Editing a helical minibinder against a Pseudovibrio TetR-type protein

A tyrosine near the end of the target chain, just beyond its last helix, marks one edge of the site studied here. The rest of the site is largely helical and nonpolar, with a few charged side chains at its margins. The target is an HTH tetR-type domain-containing protein from Pseudovibrio, or possibly one domain of it, and the binder is an 89-residue minibinder. All structures and all effects on binding described here are computed, not measured.

Target sequence: MTEMPFKRARSPQAKARRADDLLKAAATILDQQGVEEVTLTRIAARAGVVKSNVYRYFESREEILLRVLLSDLALMLDALEQTVQAPISPRRTAELLADGFASKPRVCLLLTDLAPTLERNIGSEKLRELKRMFLQALDRATAVLHCAQPEIKLPGCERIVMAINALVAGLWPMTHPGPVLERVQSEAEFARLRSDFQEALTQNIHALLLGAEAYRS

Starting binder: DEKEKLIIEAFRIFSRYRERFRKLAKEYLEKGGDERVVLYLLAMQQVLEFAFFNIASKPNATPEDLKRYLRIFKILMESYFKQLEEEIR

Computed backbone of the complex, before any changes:
């Protein structure tokens, strides 16, 4: 019989599994209820632990959400690296990237909501660790883009990857509006400003790819 | 309500800048300019517009935050226009 009272993780593997369970709980709350409903209290309740136990693994809800984002980005990059192994057209590259984001609404939501809070609510040591993980993701994305588009030099690829993050963060709220923006967009004067997220993202990425080397030259 | 008025004003500002860019881009291309530069700057204009709506979507963004961003947007767009105008010469 291995029924144990809820207790602390003792091995590095058991601690890692417990941390992963908490991240899965957060992701589930996010998917079902939205980012504002992700609280340490609700994460603890869903995982069947007390709130103080969550703090043994993570400093804040912001850290948990950033780690969910980083995990999702890593999976997206794994898939992109498997798919992109030789040059493809700029149009196909734009479609592939836009399809990747469109299939991952959680990533889009987190990119929208977390960018302003990354530096404000996380201690400096933990923020340094998370920033290193984001830099690794940026380097991987830059390399995949360069593989798809070898005519674009690596600095240009990096600028485009950074621009794509801004496009997603801006476009997602535009195409998934809150009450104020929805009221404005419902007016006939502004109706043509409504757009499909995937289509708009594809068009913008494609334009960036076509012009990347010409603008600064 | 004040935020709503600013969002409406932003849509109108963005529409005016799109039309100005369209006219300038047409002249630039007619003078032998590189179409890829036009495409790149169109995409950058959309990045700036979407960044505004990201800010506007935040519950804690104030009307002053939105006004400040619209000023920055105008400054950046005027810089892009100036660069294209210089290349037309």
């Amino acid at each position: 019989m291995t029924e144990m009272p809820f207790k602390r993780a003792r091995s590095p593997q058991a601690k890692a599994r417990r941390a992963d369970d908490l991240l899965k709980a957060a992701a589930t709350i996010l998917d079902q209820q939205g980012v504002e409903e992700v609280t340490l209290t609700r994460i603890a309740a869903r995982a069947g632990v007390v709130k103080s136990n969550v703090y043994r693994y993570f400093e804040s809800r912001e850290e948990i959400l950033l780690r969910v984002l980083l995990s999702d980005l890593a999976l997206m990059l794994d898939a992109l690296e498997q798919t992109v192994q030789a040059p493809i057209s700029p149009r196909r590259t734009a479609e592939l990237l836009a399809d990747g984001f469109a299939s991952k609404p959680r990533v889009c939501l987190l990119l929208t909501d977390l960018a302003p809070t990354l530096e404000r609510n996380i201690g400096s040591e933990k923020l340094r660790e998370l920033k290193r993980m984001f830099l690794q993701a940026l380097d991987r994305a830059t390399a995949v883009l360069h593989c798809a588009q070898p005519e674009i030099k690596l600095p240009g690829c990096e600028r485009i990857v950074m621009a794509i993050n801004a496009l997603v963060a801006g476009l997602w709220p535009m195409t998934h509006p809150g009450p104020v923006l929805e009221r404005v967009q419902s007016e006939a004067e502004f109706a043509r400003l409504r757009s499909d997220f995937q289509e708009a993202l594809t068009q913008n990425i494609h334009a960036l790819l076509l012009g990347a080397e010409a603008y600064r030259s | 309500d004040e935020k709503e008025k600013l969002i409406i004003e932003a849509f109108r500002i963005f529409s005016r800048y799109r039309e100005r860019f369209r006219k300038l881009a047409k002249e630039y291309l007619e003078k032998g300019g590189d179409e890829r530069v036009v495409l790149y700057l169109l995409a950058m204009q959309q990045v700036l517009e979407f960044a505004f709506f990201n800010i506007a979507s935040k519950p804690n963004a104030t009307p002053e935050d939105l006004k400040r961003y619209l000023r920055i947007f105008k400054i950046l767009m005027e810089s892009y226009f100036k660069q294209l105008e210089e290349e037309i010469r």

The starting design cannot be placed on the target with confidence, and it serves as the first lead. Each round edits the current lead and is compared with it.

1. The first round combines Asp34→Asn, in a binder loop, with Tyr80→Lys, in helix 3. Neither original residue has contacts that can be reliably assigned. In the presence of both edits, predicted binding appears essentially unaffected. The placement remains uncertain, so little can be learned about either position, and the starting design stays the lead.

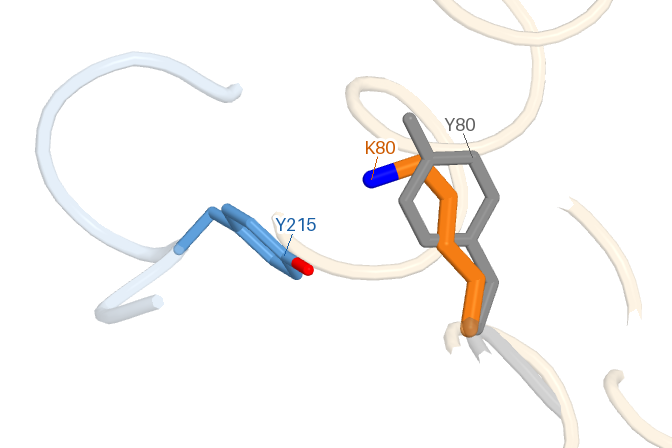
Tyr80→Lys is shown with target Tyr215, with the old side chain in gray, the new one in orange and target residues in blue. Dashes in these pictures mark polar contacts in a single prediction; the text counts only contacts that most of the models share.

2. Ile8→Lys puts a positive charge in helix 1, replacing a residue with no assignable contacts. The modelled grip of the variant on the target tightens greatly. A defined pose emerges, in which Lys8 lies against target Val184 and Phe190 and forms a salt bridge with Glu187. Lysine plausibly suits this border because its methylene groups can cover nonpolar surface while its amine reaches the acid. The variant becomes the current lead.

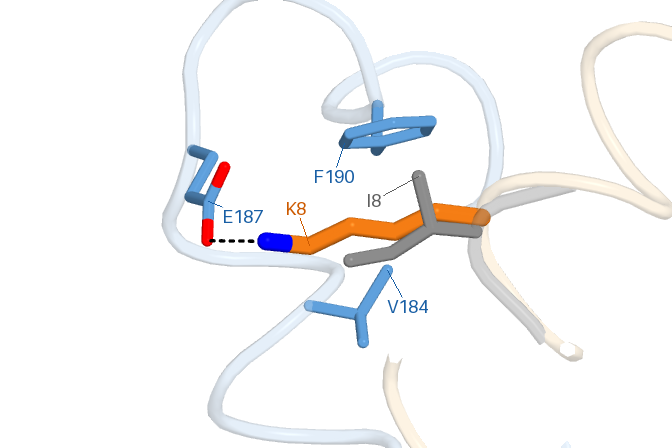
Ile8→Lys is shown with target Val184, Glu187 and Phe190.

3. Phe53→Val shrinks a helix 2 residue that rests against target Met174, Leu181 and Leu193. Judged against the current lead, the variant's predicted hold is firmer. Val53 contacts Pro173 and Met174, while binder Phe11 gains contacts with Met174, Leu181 and Val184. The two phenylalanines may have been competing for one nonpolar patch, so that trimming one lets the other settle. The edit is carried forward.

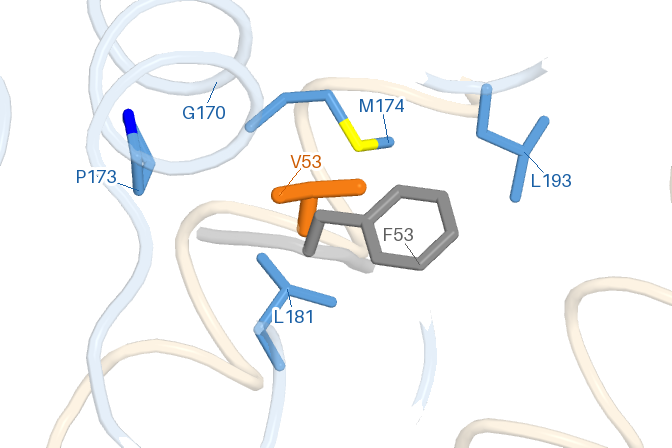
Phe53→Val is shown with target Gly170, Pro173, Met174, Leu181 and Leu193.

4. Arg12→His in helix 1 is paired with Gln46→Met in helix 2. Arg12 forms a salt bridge with target Glu189 and touches Phe190, while Gln46 lies against Asn204. Relative to the current lead, computed binding deteriorates. His12 still touches Phe190 and meets Glu189 through a hydrogen bond, and Met46 remains against Asn204. Loss of the charge pair is a plausible cause, but so is a nonpolar methionine beside a polar amide. Neither edit is kept.

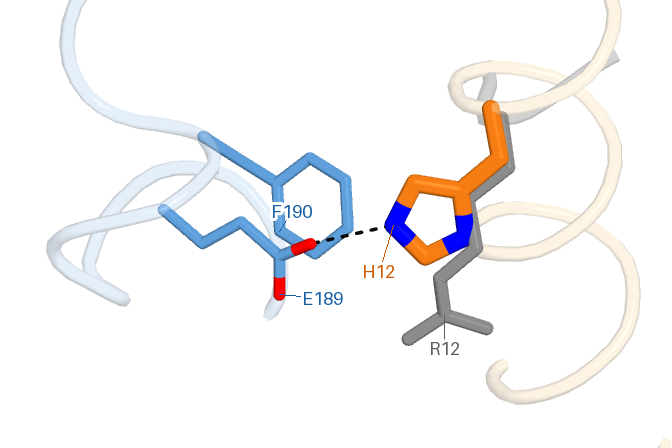
Arg12→His is shown with target Glu189 and Phe190.

5. Phe11→Met replaces the helix 1 ring that sits among target Met174, Leu181, Val184, Phe190 and Leu193. With this edit, predicted binding appears diminished. Met11 retains only Phe190 and Leu193. A slender, flexible side chain seems unable to fill the patch as a broad ring does, even though both are hydrophobic. The lead keeps Phe11.

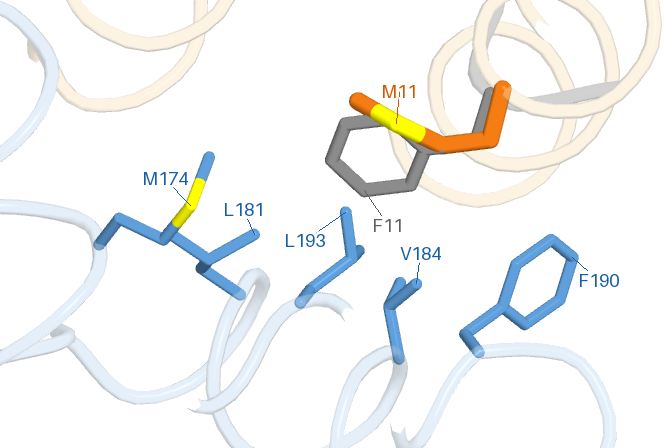
Phe11→Met is shown with target Met174, Leu181, Val184, Phe190 and Leu193.

6. Val37→Asp introduces an acid into helix 2, where valine contacts target Ala214 and Tyr215. The modelled grip loosens markedly. Asp37 only grazes those residues, and its binder neighbours are disturbed: Tyr40 loses Leu208 and Ala212, while Arg36 leaves Leu210 and approaches the like-charged Arg216. A new contact between binder Ala43 and target Ala207 does not compensate. A carboxylate is probably a poor match for this nonpolar surface, and the edit is dropped.

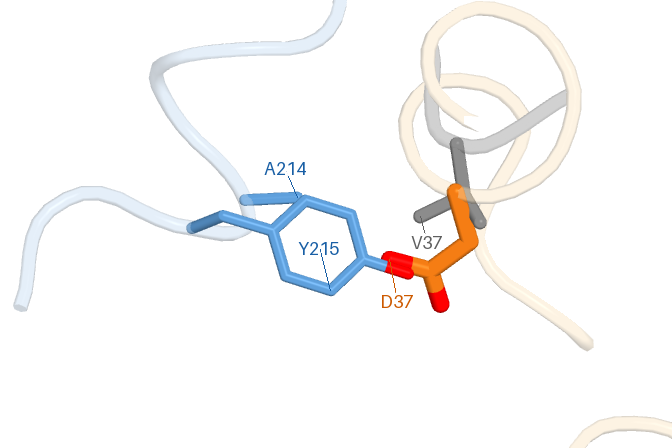
Val37→Asp is shown with target Ala214 and Tyr215.

7. Ala43→Leu in helix 2 is combined with Gln83→Arg in helix 3. Ala43 sits against target Leu208, and Gln83 both touches and hydrogen-bonds to Tyr215. Against the current lead, the expected hold is far looser. The variant has no reliable placement, so new contacts cannot be described. Leucine may crowd a close approach, or arginine may spoil the interaction with the tyrosine, but the round cannot separate these explanations. Both edits are discarded.

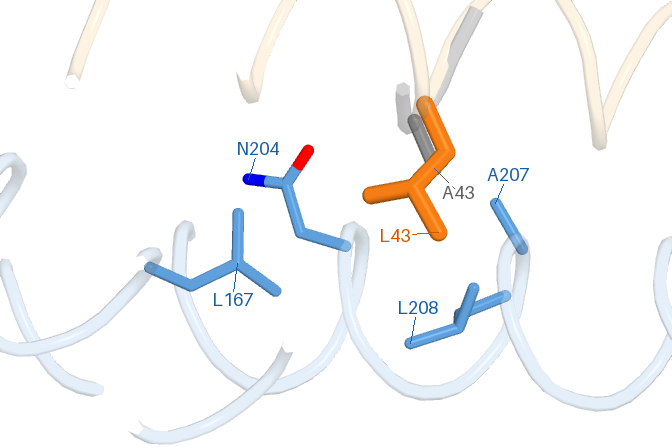
Ala43→Leu is shown with target Leu167, Asn204, Ala207 and Leu208.

8. Lys8→Leu is tested with Val37→Phe. Lys8 bridges to target Glu187 and touches Val184 and Phe190, while Val37 meets Ala214 and Tyr215. Relative to the current lead, predicted binding deteriorates sharply. Leu8 keeps the nonpolar contacts without the salt bridge, and Phe37 merely brushes Ala214. Elsewhere, binder Glu4 loses Val180 and moves away from Glu187, and binder Arg12 loses Phe190. The missing charge, the bulkier ring or both could be responsible, and the lead is unchanged.

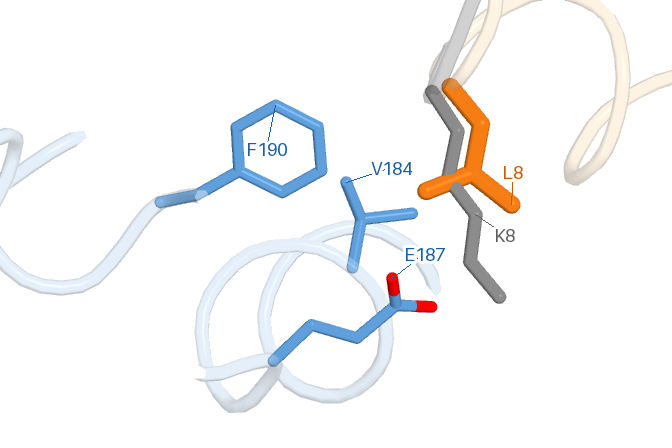
Lys8→Leu is shown with target Val184, Glu187 and Phe190.

9. Tyr40→His alters a helix 2 residue that spans target Leu208, Gly211, Ala212 and Tyr215. In the presence of histidine, modelled binding appears greatly diminished. His40 keeps only Tyr215, while binder Arg36 loses Leu210 and binder Met44 loses Leu208. The smaller, more polar ring apparently cannot cover the shallow surface formed by the glycine and alanine, and nearby packing suffers with it. Tyr40 is retained.

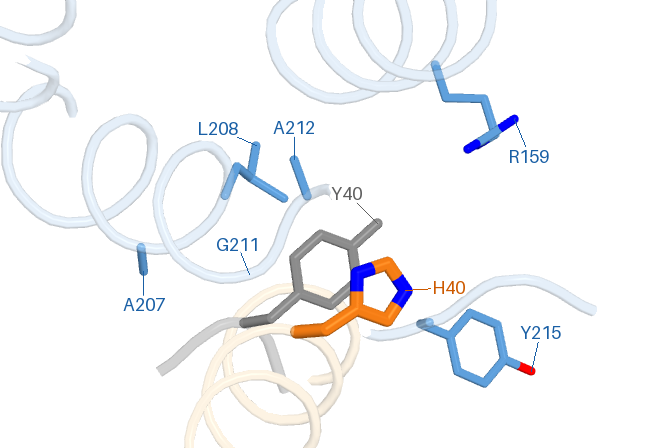
Tyr40→His is shown with target Leu208, Gly211, Ala212 and Tyr215.

10. Asn54→Ala removes a helix 2 amide that hydrogen-bonds to the backbone of target Thr112 and Ala169 and also lies against Ala169. The predicted grip neither tightens nor loosens appreciably. Ala54 preserves the Ala169 contact without the hydrogen bonds. These bonds may add little net benefit, since the same polar groups can bond to water when unbound. The lead stays as it is.

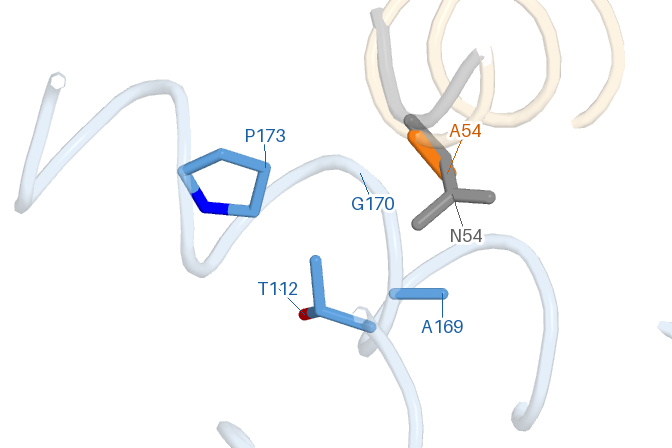
Asn54→Ala is shown with target Thr112, Ala169, Gly170 and Pro173.

11. Phe11→Arg places a charge at the helix 1 position surrounded by target Met174, Leu181, Val184, Phe190 and Leu193. Judged against the current lead, the computed hold is much looser. The binder can no longer be positioned with confidence. Burying a guanidinium group among nonpolar side chains is likely to be costly, which would explain why arginine fares even worse than methionine. The edit is not adopted.

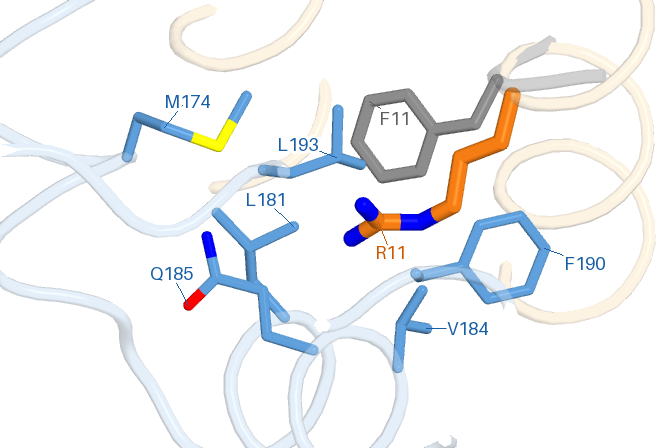
Phe11→Arg is laid onto the earlier design's pose, with target Met174, Leu181, Val184, Phe190 and Leu193.

12. Glu4→Ala in helix 1 accompanies Phe50→Tyr in helix 2. Glu4 touches target Val180 and Val184 and forms a salt bridge with Arg183, but lies near the like-charged Glu187. Phe50 covers Leu167, Gly170, Leu171 and Met174. Relative to the current lead, predicted binding persists about unchanged. Ala4 makes only marginal contact with the valines, and Tyr50 keeps the partners of the phenylalanine. Alanine removes both an attraction and a repulsion, which may roughly cancel, although the paired edits could also offset each other. Neither is carried forward.

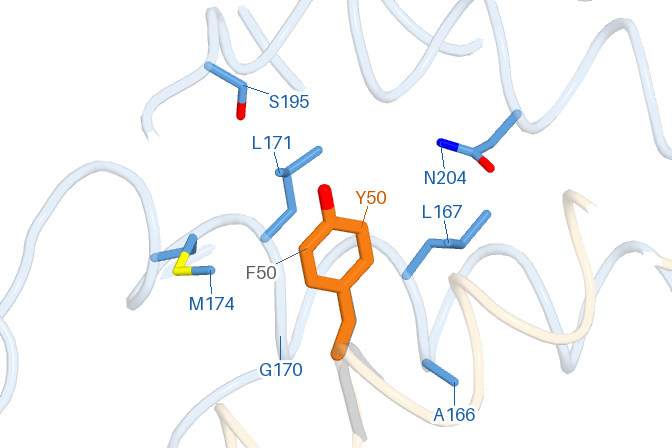
Phe50→Tyr is shown with target Leu167, Gly170, Leu171 and Met174.

13. Ser15→Leu in helix 1 is paired with Phe50→Ser. Ser15 only just reaches target Arg192, whereas Phe50 lies across Leu167, Gly170, Leu171 and Met174. In the presence of both edits, predicted binding appears greatly enhanced. Leu15 contacts Leu193, and Ser50 touches Gly170 alone. Binder Phe11 gains Gln185, binder Arg18 hydrogen-bonds to the backbone of Arg192, and binder Glu4 is no longer close to Glu187. Leucine may extend the nonpolar contact of helix 1, and serine may let helix 2 seat more comfortably than either aromatic ring does, but neither edit is tested alone. Both enter the current lead.

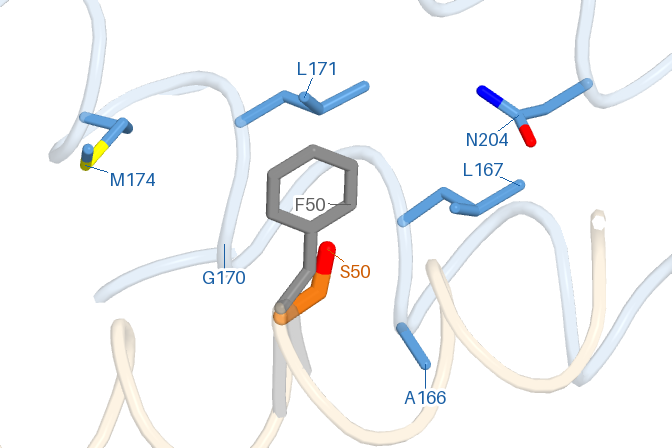
Phe50→Ser is shown with target Leu167, Gly170, Leu171 and Met174.

14. Arg36→Lys exchanges one basic residue for another in helix 2, where arginine contacts target Leu210 and Ala214. The modelled grip is neither noticeably tighter nor looser. Lys36 keeps Leu210 and gives up Ala214, which suggests that the latter contact contributes little and that either long side chain can serve. The lead keeps Arg36.

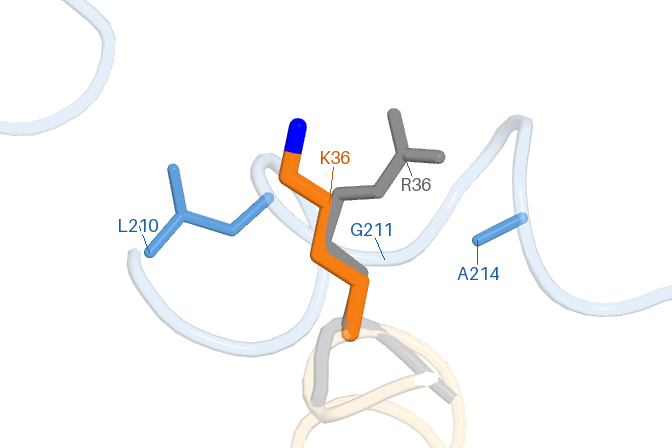
Arg36→Lys is shown with target Leu210, Gly211 and Ala214.

15. Asn54→Ser shortens the side chain that touches target Ala169 and bonds to the backbone there and at Thr112. Against the current lead, the expected hold is about as firm. Ser54 touches Ala169 without those hydrogen bonds, while binder Val53 picks up Pro173 and binder Lys58 picks up Pro116. As with alanine, the amide seems dispensable, but replacing it brings no advantage and the lead is unchanged.

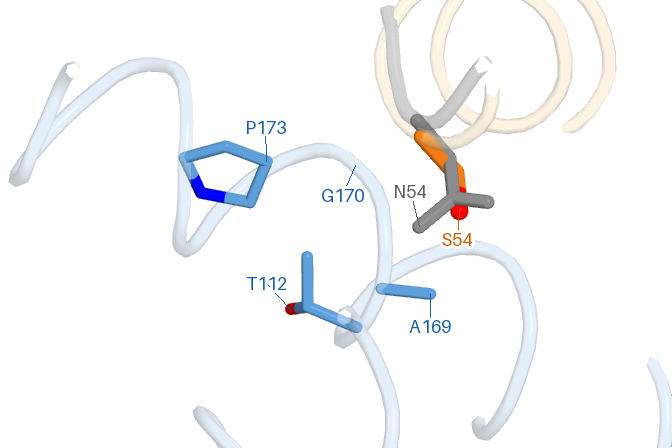
Asn54→Ser is shown with target Thr112, Ala169, Gly170 and Pro173.

16. Glu4→Arg reverses the charge of a residue that pairs with target Arg183 and touches Val180 and Val184. Relative to the current lead, computed binding remains much the same. Arg4 contacts Val184 and Arg183, now with like charges close together. Binder Arg12 gains packing with Glu189, and binder Arg18 with Leu193. These gains may offset the repulsion, or charge may matter little so near the binder's terminus, which would also fit the alanine variant. Glu4 stays.

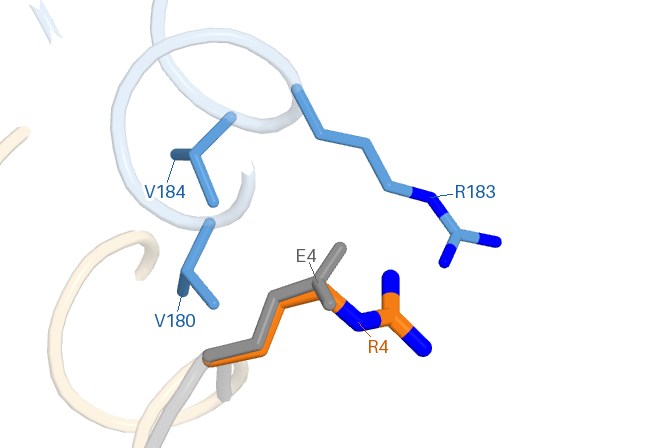
Glu4→Arg is shown with target Val180, Arg183 and Val184.

17. Val37→Ile adds one carbon to the residue facing target Ala214 and Tyr215. With this edit, predicted binding appears essentially unaffected. Ile37 keeps both contacts, unlike aspartate or phenylalanine, so the position seems suited to a compact, branched, nonpolar side chain. The lead retains Val37.

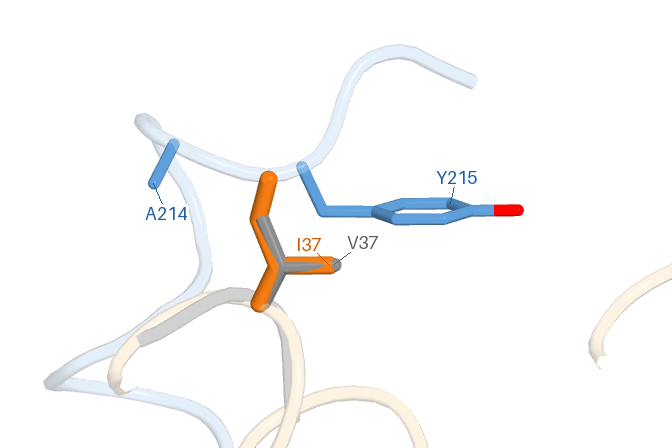
Val37→Ile is shown with target Ala214 and Tyr215.

The best design overall is the one from round 13, which carries Ile8→Lys, Ser15→Leu, Phe50→Ser and Phe53→Val. Its interface is modelled with confidence, and its predicted binding is far better than that of the starting design.

Final binder: DEKEKLIKEAFRIFLRYRERFRKLAKEYLEKGGDERVVLYLLAMQQVLESAFVNIASKPNATPEDLKRYLRIFKILMESYFKQLEEEIR

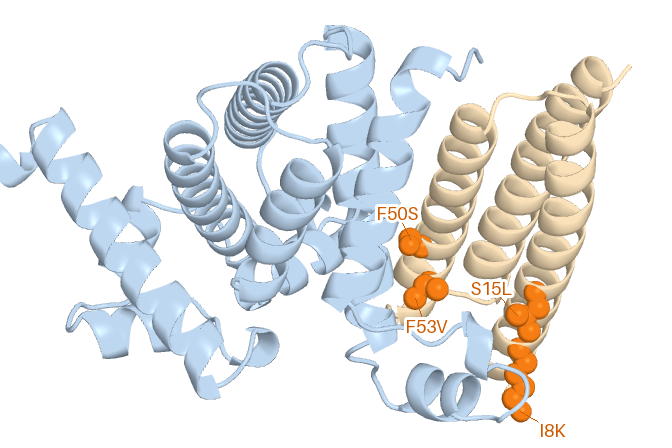
The whole final complex is shown with the target in pale blue, the binder in pale orange and the side chains that differ from the start as orange spheres.

The predictions favor a binder that covers two nonpolar regions of this target. At the patch formed by target Met174, Val184, Phe190 and Leu193, they favor an aromatic ring at binder position 11, flanked by Lys8 reaching Glu187. Arg12, which pairs with Glu189, is worth preserving, although it was changed only alongside another edit. Near target Leu208, Gly211, Ala212 and Tyr215, they favor a large ring such as tyrosine at binder position 40 and valine or isoleucine at 37.

Between these regions, the models prefer modest side chains facing target Gly170 and Met174: valine at binder position 53, and serine at 50 when combined with leucine at 15. Positions 4, 36 and 54 tolerate the replacements tried. The predictions disfavor arginine or methionine at 11, aspartate at 37 and histidine at 40. Leucine at 8 with phenylalanine at 37, and leucine at 43 with arginine at 83, are also best avoided, though the evidence there applies only to the pairs.